# Substitutions in a minibinder against a Jeotgalibacillus competence protein

The starting design is an 85-residue minibinder that rests its third and fourth helices on a largely helical surface of its target, a competence protein from Jeotgalibacillus. All structures and binding changes come from computational prediction, not from laboratory measurement.

Target sequence: MKENCIDYKINTSTMAIRCARHLEFQTHIIETNKSCYSMQPPLKLLEYACKMGGSTYKGRQESVRFKFGIHSKIPILVNQNEETIMFPTHSPTHINNTWISLEHFHKAYDHEDRAKSTVEFINGERITVMCSLKTILKQHQRVSALMLQELHFPRKHMVMRVL

Starting design: VSEEDRRAFRKFLDEIARGGMTVDELDRFLKENGLSFNNLVLLLQEAILSDGEDPDNPLNRYSEETAREIIIRGTNALLRYRKRQ

Folding the sequences together gives this model.
């Protein structure tokens, strides 16, 4: 019953999703023009978006693991119909994890704290993430290769395999 | 993938290095160079995956920083193009 209670749907304006570190909210969402908050943890938002796109989060995770041999910080195509692609900075349940939209990502920069980096989105907005620049660039390269592989396969091929 | 496709891909990389491409600019680029979208996707993926391994990788013509920017801008250009189509 509570599994159907979703208060935020990942969409084309979603740039980043992370733990809210808040007494009432579990997730802080950064959209192109505003911040939003959700009572659901970040992973629940991702799981809902995956289901709406025709598969489970776990199934998408297993597919990436199988195809690319990636065991941690697995990039996820969240909602294929809306073409939202998110990549994480940490494991999905890590309190410091930030899910970053591939489509909105522009640049990343070093931070004075070497354990952190700055992500700049195409709209010019910047956020601090709790991982090194090397990690962000590696994750971006991984998700780019994943998405280019998916662009190569016809969408009809994937649908026919499921159906 | 023909040698003509590879020449067009090198032109694509130069364009992306200068500042990226809009969807309309990419559409025009593909038509003018006789390059299919699917072959462009394959060539970019090949370049990303062979980085540091293949001395003939066209990304080697650029600095490490510029090559990273090409990958970011190029991936985004292809994603936006597919979304519009």
């Amino acid at each position: 019953m509570k599994e159907n209670c979703i208060d935020y749907k990942i969409n084309t304006s979603t740039m980043a999703i992370r733990c809210a570190r808040h007494l009432e909210f579990q997730t802080h969402i950064i959209e192109t023009n505003k911040s939003c908050y959700s009572m659901q943890p970040p992973l629940k938002l991702l799981e809902y978006a995956c289901k709406m796109g025709g598969s489970t989060y776990k199934g998408r995770q297993e597919s990436v693991r199988f195809k690319f041999g990636i065991h941690s910080k697995i990039p996820i195509l969240v909602n294929q119909n809306e073409e939202t692609i998110m990549f994480p900075t940490h494991s999905p349940t890590h309190i410091n994890n930030t899910w970053i939209s591939l489509e909105h990502f522009h640049k990343a920069y070093d931070h004075e704290d070497r354990a952190k980096s700055t992500v700049e989105f195409i709209n010019g907005e910047r956020i601090t993430v709790m991982c090194s620049l090397k990690t962000i660039l590696k994750q971006h390269q991984r998700v780019s290769a994943l998405m280019l592989q998916e662009l190569h396969f016809p969408r009809k091929h994937m649908v026919m395999r499921v159906l | 993938v023909s040698e003509e496709d590879r020449r067009a891909f090198r032109k694509f990389l130069d364009e992306i290095a200068r500042g990226g491409m809009t969807v309309d600019e990419l559409d025009r680029f593909l038509k003018e160079n006789g390059l299919s979208f699917n072959n462009l996707v394959l060539l970019l993926q090949e370049a990303i995956l062979s980085d540091g391994e293949d001395p003939d990788n066209p990304l080697n013509r650029y600095s490490e920083e510029t090559a990273r920017e090409i990958i970011i801008r190029g991936t985004n250009a292809l994603l936006r193009y597919r979304k519009r189509q």

On binder helix 3, Val41, Leu44 and Gln45 gather around target Leu148, while Ile48 meets target Gln141. On helix 4, Ile72, Thr75 and Leu79 cover a patch that includes target Phe105, Ser144 and Met147. Binder Asn76 and Arg82 hydrogen-bond to the target backbone. Each variant is built on and compared with the reference, the best design so far.

## 1. R82H

Against the target, R82H makes for a better predicted binder and becomes the reference. On helix 4, Arg82 lies against target Leu151 and hydrogen-bonds to its backbone, whereas His82 keeps only the packing. A compact ring may suit this leucine better than a long, charged chain.

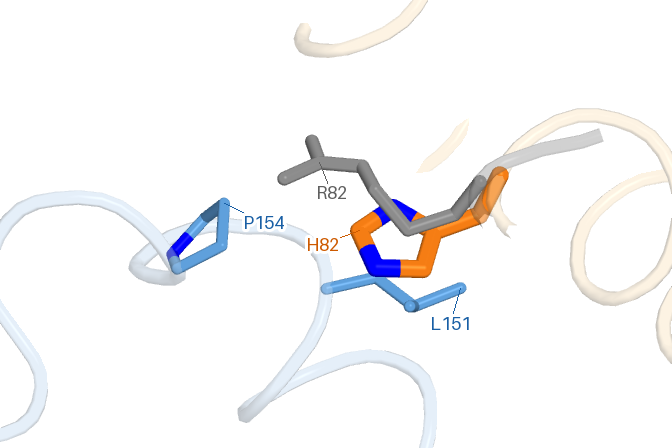
R82H beside target Leu151 and Pro154, with the old side chain gray, the new one orange and target residues blue. The close-ups each come from a single predicted structure, whose polar contacts are dashed; the text counts only contacts that most of the models share.

## 2. R68L+L78M

In this model, R68L+L78M appears to leave binding no better or worse, and the reference stands. Both sites are on helix 4. Leu68 touches target Gln141 where arginine touched Leu137, and Met78, like the leucine it replaces, only grazes target Leu148 and Leu151.

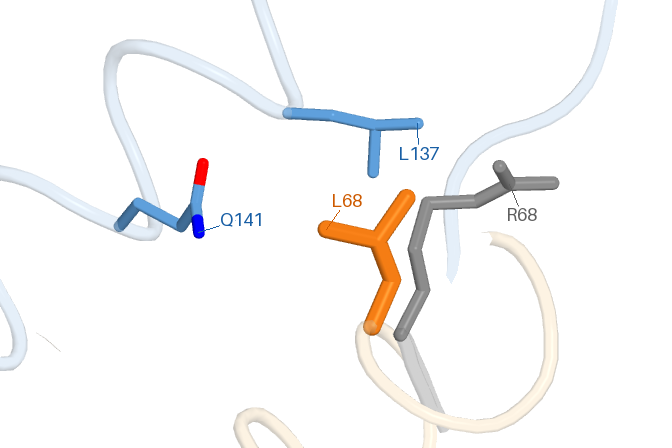
R68L with target Leu137 and Gln141.

## 3. D51Y

The D51Y substitution leaves predicted affinity about the same and is not kept. Either side chain in this binder loop only brushes target Gln141. A salt bridge appears between binder Lys83 and target Glu103, without evident benefit.

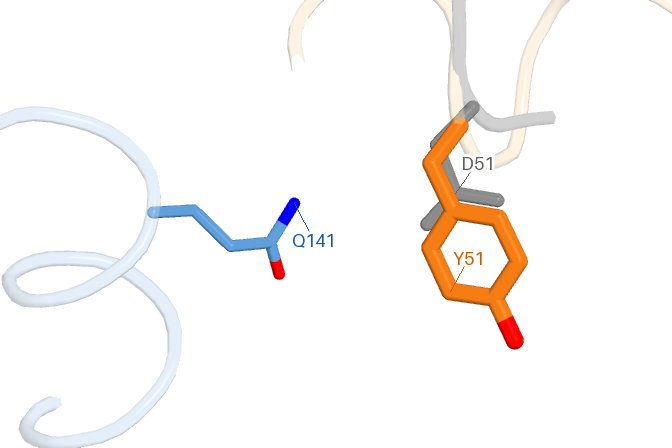
D51Y with target Gln141.

## 4. N76L

With N76L, modelled binding improves, and the substitution joins R82H in the reference. Asn76 on helix 4 hydrogen-bonds to the backbone of target Phe105; Leu76 instead rests against Glu103. Binder Leu49, Leu78 and Leu79 also gain contacts with target Phe68, Leu148 and Ile85, respectively. The broader nonpolar packing plausibly outweighs the lost bond.

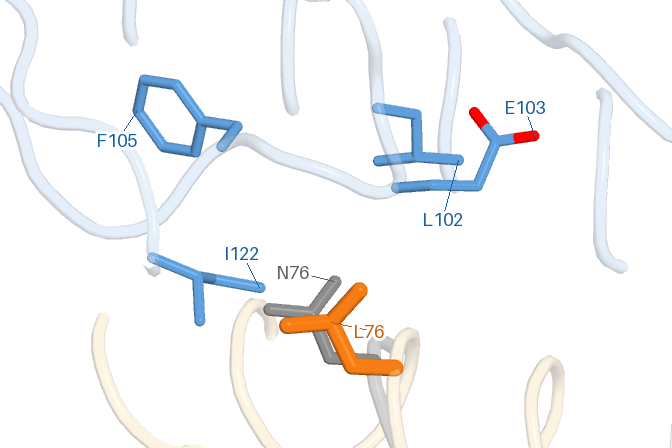
N76L with target Leu102, Glu103, Phe105 and Ile122.

## 5. I48V

Predicted affinity following I48V turns out lower, so the reference keeps Ile48. The shorter valine on helix 3 still meets target Gln141 and adds a backbone hydrogen bond to it, but binder Leu78 loses target Leu148. That lost packing may account for the decline.

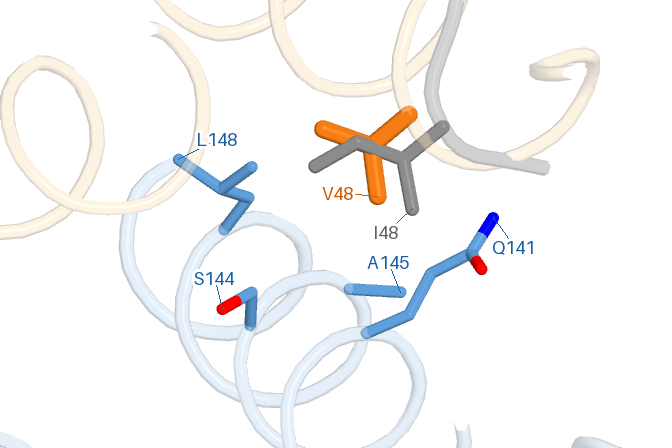
I48V with target Gln141, Ser144, Ala145 and Leu148.

## 6. H82M

H82M makes for a worse predicted binder and is dropped. Methionine preserves the contact with target Leu151. Elsewhere, binder Leu76 and Lys83 gain target Ile122 and Glu83, while binder Leu78 parts from Leu148. A flexible nonpolar chain seems an inadequate replacement for the ring.

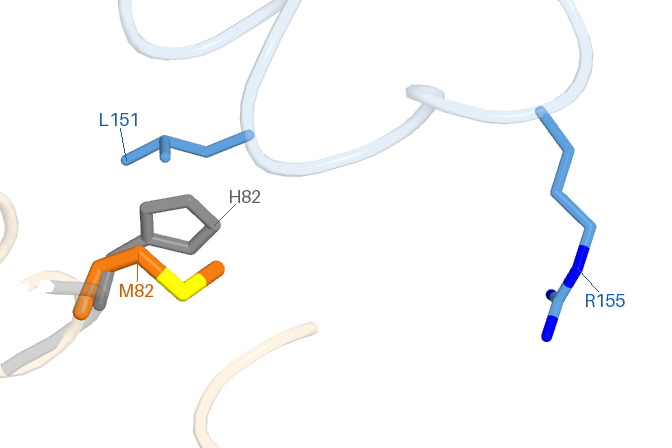
H82M with target Leu151 and Arg155.

## 7. R80L+H82D

In this model, R80L+H82D appears to weaken binding, and neither substitution is kept. On helix 4, Arg80 grazes target Ile122, whereas Leu80 has no stable partner. Asp82 still touches target Leu151, and binder Leu49 loses target Phe68. A carboxylate beside leucine may be unfavorable, but the two effects cannot be separated.

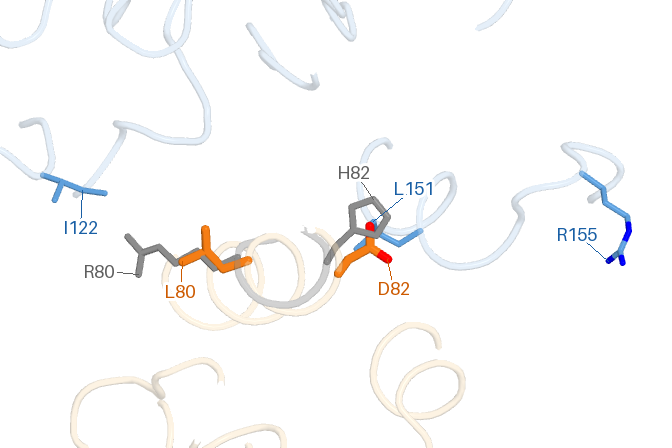
R80L+H82D with target Ile122, Leu151 and Arg155.

## 8. H82E

The H82E substitution compromises predicted affinity, so His82 stays. Glu82 remains against target Leu151, but binder Gln45 and Leu49 lose their packing with target Gln149 and Phe68. Here the acid is introduced alone, supporting the inference that negative charge suits this position poorly.

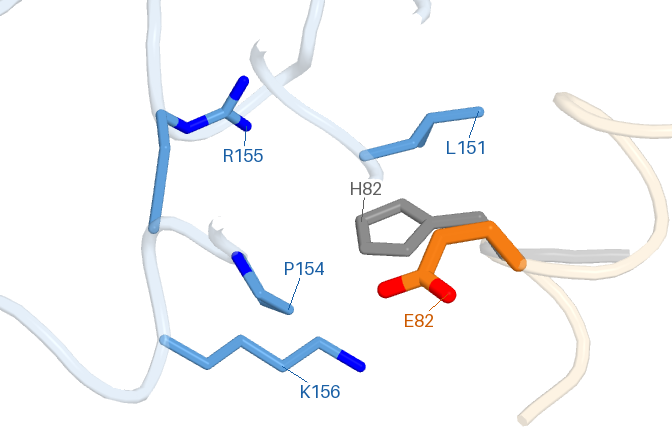
H82E with target Leu151, Pro154, Arg155 and Lys156.

## 9. T75I+L79Y

With T75I+L79Y, computed binding deteriorates sharply, and the pair is discarded. In the reference, Thr75 on helix 4 touches target Leu102 and hydrogen-bonds to Ser144, while binder Leu79 fits against target Ile85, Glu103 and Met147. The variant cannot be placed reliably on the target. Loss of the threonine hydroxyl and crowding by tyrosine are both possible causes.

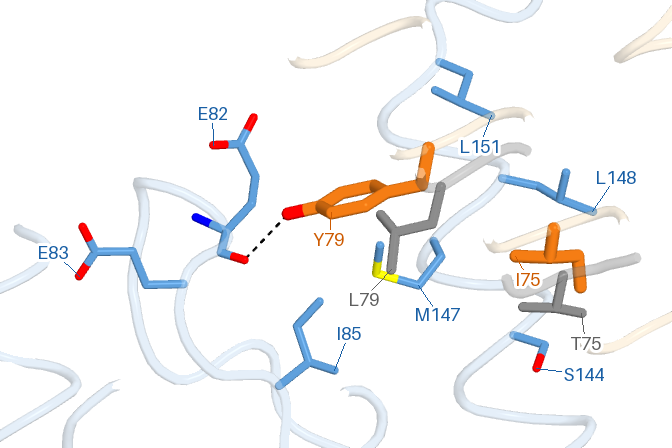
T75I+L79Y with target residues including Ile85, Ser144 and Met147.

## 10. L78R+R80Y

Predicted affinity following L78R+R80Y turns out far lower, and the reference is unchanged. Binder Leu78 ordinarily packs against target Leu148, while binder Arg80 is peripheral. No dependable bound arrangement emerges for the variant. Placing a charge in the nonpolar patch is a likely problem, although Tyr80 may contribute.

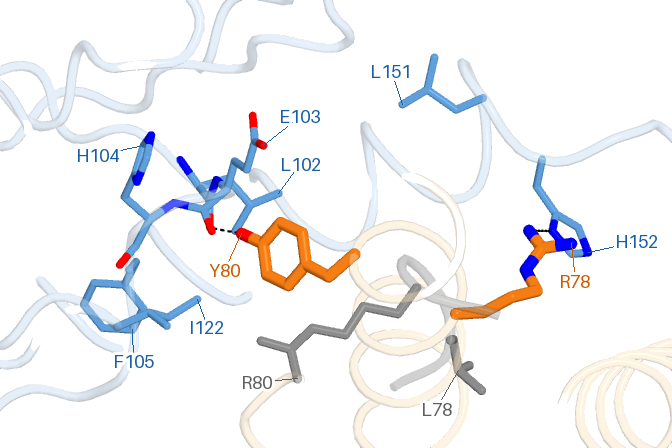
L78R+R80Y with target residues including Glu103, Ile122, Leu151 and His152.

## 11. Q45Y

Against the target, Q45Y makes for an essentially unchanged binder in the prediction and is not adopted. Gln45 on helix 3 hydrogen-bonds to target Gln149 and the Ala145 backbone. Tyrosine gives up both bonds but still lies against Ala145, Leu148 and Gln149. A new backbone hydrogen bond between binder Asn38 and target His152 may help compensate.

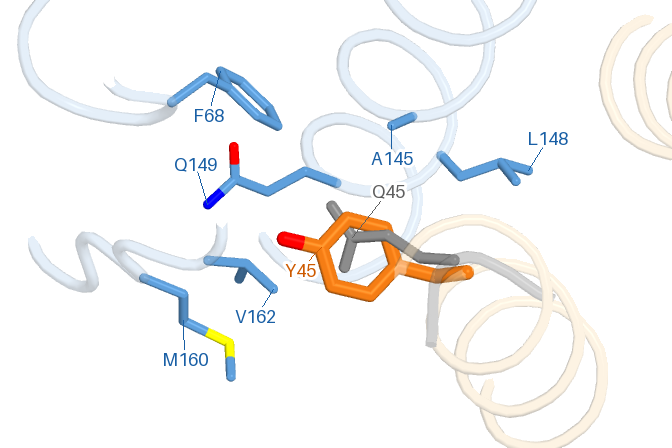
Q45Y with target residues including Phe68, Ala145, Leu148 and Gln149.

## 12. H82Y

In this model, H82Y appears to leave binding about level, and the reference retains histidine. Both rings rest on target Leu151. Since arginine, methionine and glutamate make that contact yet fare worse, the position seems to prefer an aromatic side chain.

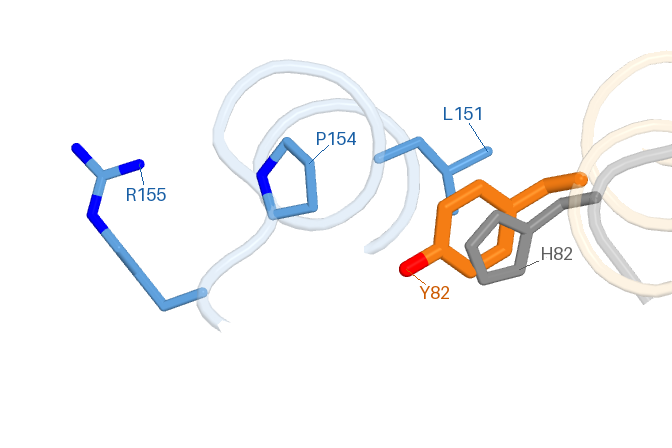
H82Y with target Leu151, Pro154 and Arg155.

## 13. Q45F

The Q45F substitution spares predicted affinity without raising it, so the reference stands. Phe45 keeps glutamine's packing, lacks its hydrogen bonds and reaches target Phe68. Binder Asn38 gains a backbone hydrogen bond with target His152, but binder Leu49 loses target Phe68 and Ala145. These changes may roughly cancel.

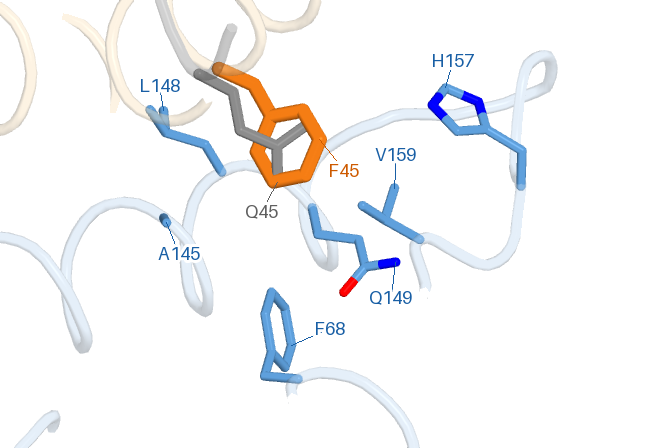
Q45F with target residues including Phe68, Ala145, Leu148 and Gln149.

## 14. F37D

With F37D, modelled binding deteriorates, and Phe37 is retained. This helix 3 residue only skims target Leu151, and aspartate makes no lasting contact. Binder Leu79 also loses target Ile85. The direct contacts explain little; the phenylalanine may help support the binder's own helices.

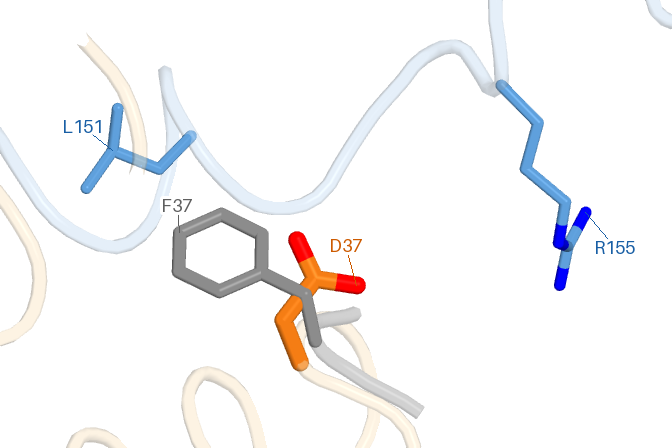
F37D with target Leu151 and Arg155.

## 15. Q45F+L78I

Predicted affinity following Q45F+L78I turns out higher, and both substitutions enter the reference. Phe45 trades glutamine's hydrogen bonds for added packing with target Phe68 and Phe153, while Ile78 keeps the contact with target Leu148. Binder Asn38 and Leu76 gain target His152 and Ile122, although binder Val41 and Leu49 lose target Leu151 and Ala145. Because Q45F alone is neutral, the gain presumably arises from Ile78 or from the pairing.

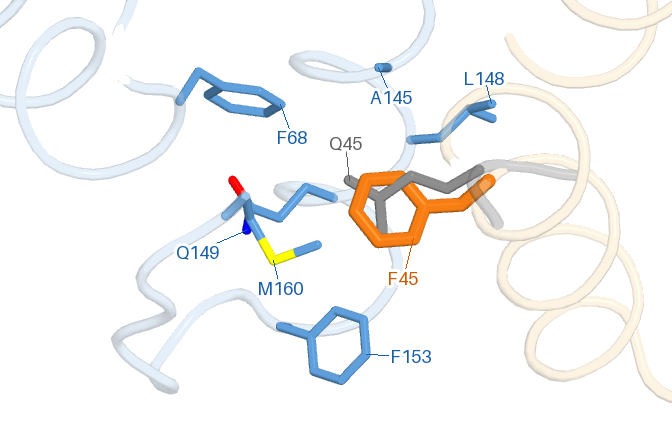
Q45F with target residues including Phe68, Leu148 and Phe153.

## 16. I48V+D51Y

I48V+D51Y makes for a better predicted binder and becomes the reference. Val48 keeps isoleucine's packing and backbone hydrogen bond with target Gln141 and adds Ala145 and Leu148. Tyr51 forms a backbone hydrogen bond with Gln141, which Asp51 only brushes, and binder Arg68 also bonds to it. On earlier references, I48V alone is unfavorable and D51Y neutral, so the benefit appears to depend on their combination or on the intervening substitutions.

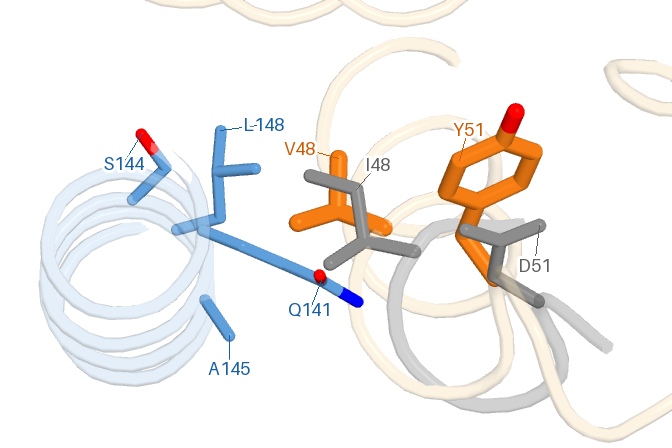
I48V+D51Y with target Gln141, Ser144, Ala145 and Leu148.

## 17. E53D+I78V

In this model, E53D+I78V appears to leave binding no better or worse and is not carried forward. Neither acid at binder loop position 53 steadily engages the target. Val78 preserves the contact with target Leu148, suggesting that a smaller branched side chain suffices.

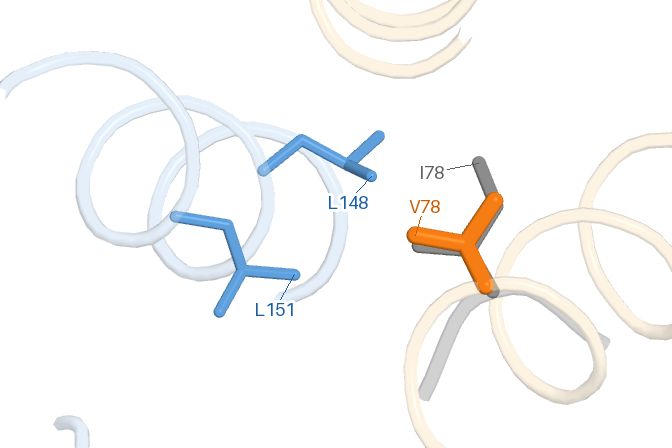
I78V with target Leu148 and Leu151.

## The best design and what the target favors

The best design is variant 16, which carries Q45F+I48V+D51Y+N76L+L78I+R82H. It is predicted to bind far better than the start, with a confidently modelled interface.

Final design: VSEEDRRAFRKFLDEIARGGMTVDELDRFLKENGLSFNNLVLLLFEAVLSYGEDPDNPLNRYSEETAREIIIRGTLAILRYHKRQ

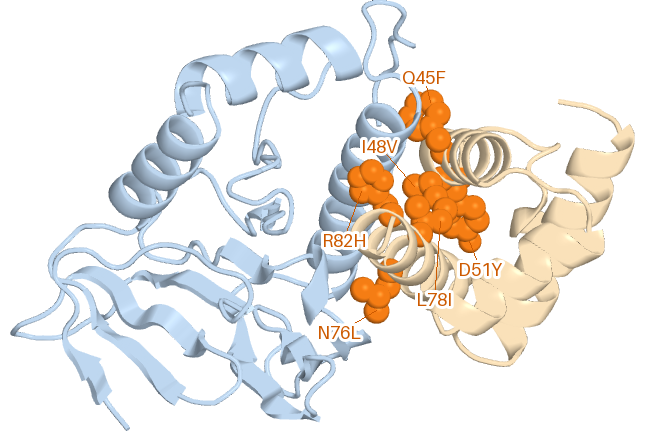
The final complex, with the target pale blue, the binder pale orange and side chains that differ from the start as orange spheres.

The predictions favor a mostly nonpolar two-helix face, with binder Val41, Leu44, Phe45, Val48 and Ile78 surrounding target Leu148. They favor isoleucine or valine at binder position 78 alongside Phe45, leucine at 76 against target Glu103 and Ile122, and histidine or tyrosine at 82 against target Leu151. Hydrogen bonds complement this packing: binder Asn38 bonds to target His152, Thr75 to target Ser144, and Val48, Tyr51 and Arg68 to target Gln141. Val48 and Tyr51 show a benefit only when introduced together.

The predictions disfavor acidic or long, flexible side chains at binder position 82, and aspartate in place of Phe37. The largest losses come from T75I+L79Y and L78R+R80Y, which argues for keeping Thr75 and Leu79 and leaving position 78 nonpolar, although none of those substitutions is tested alone.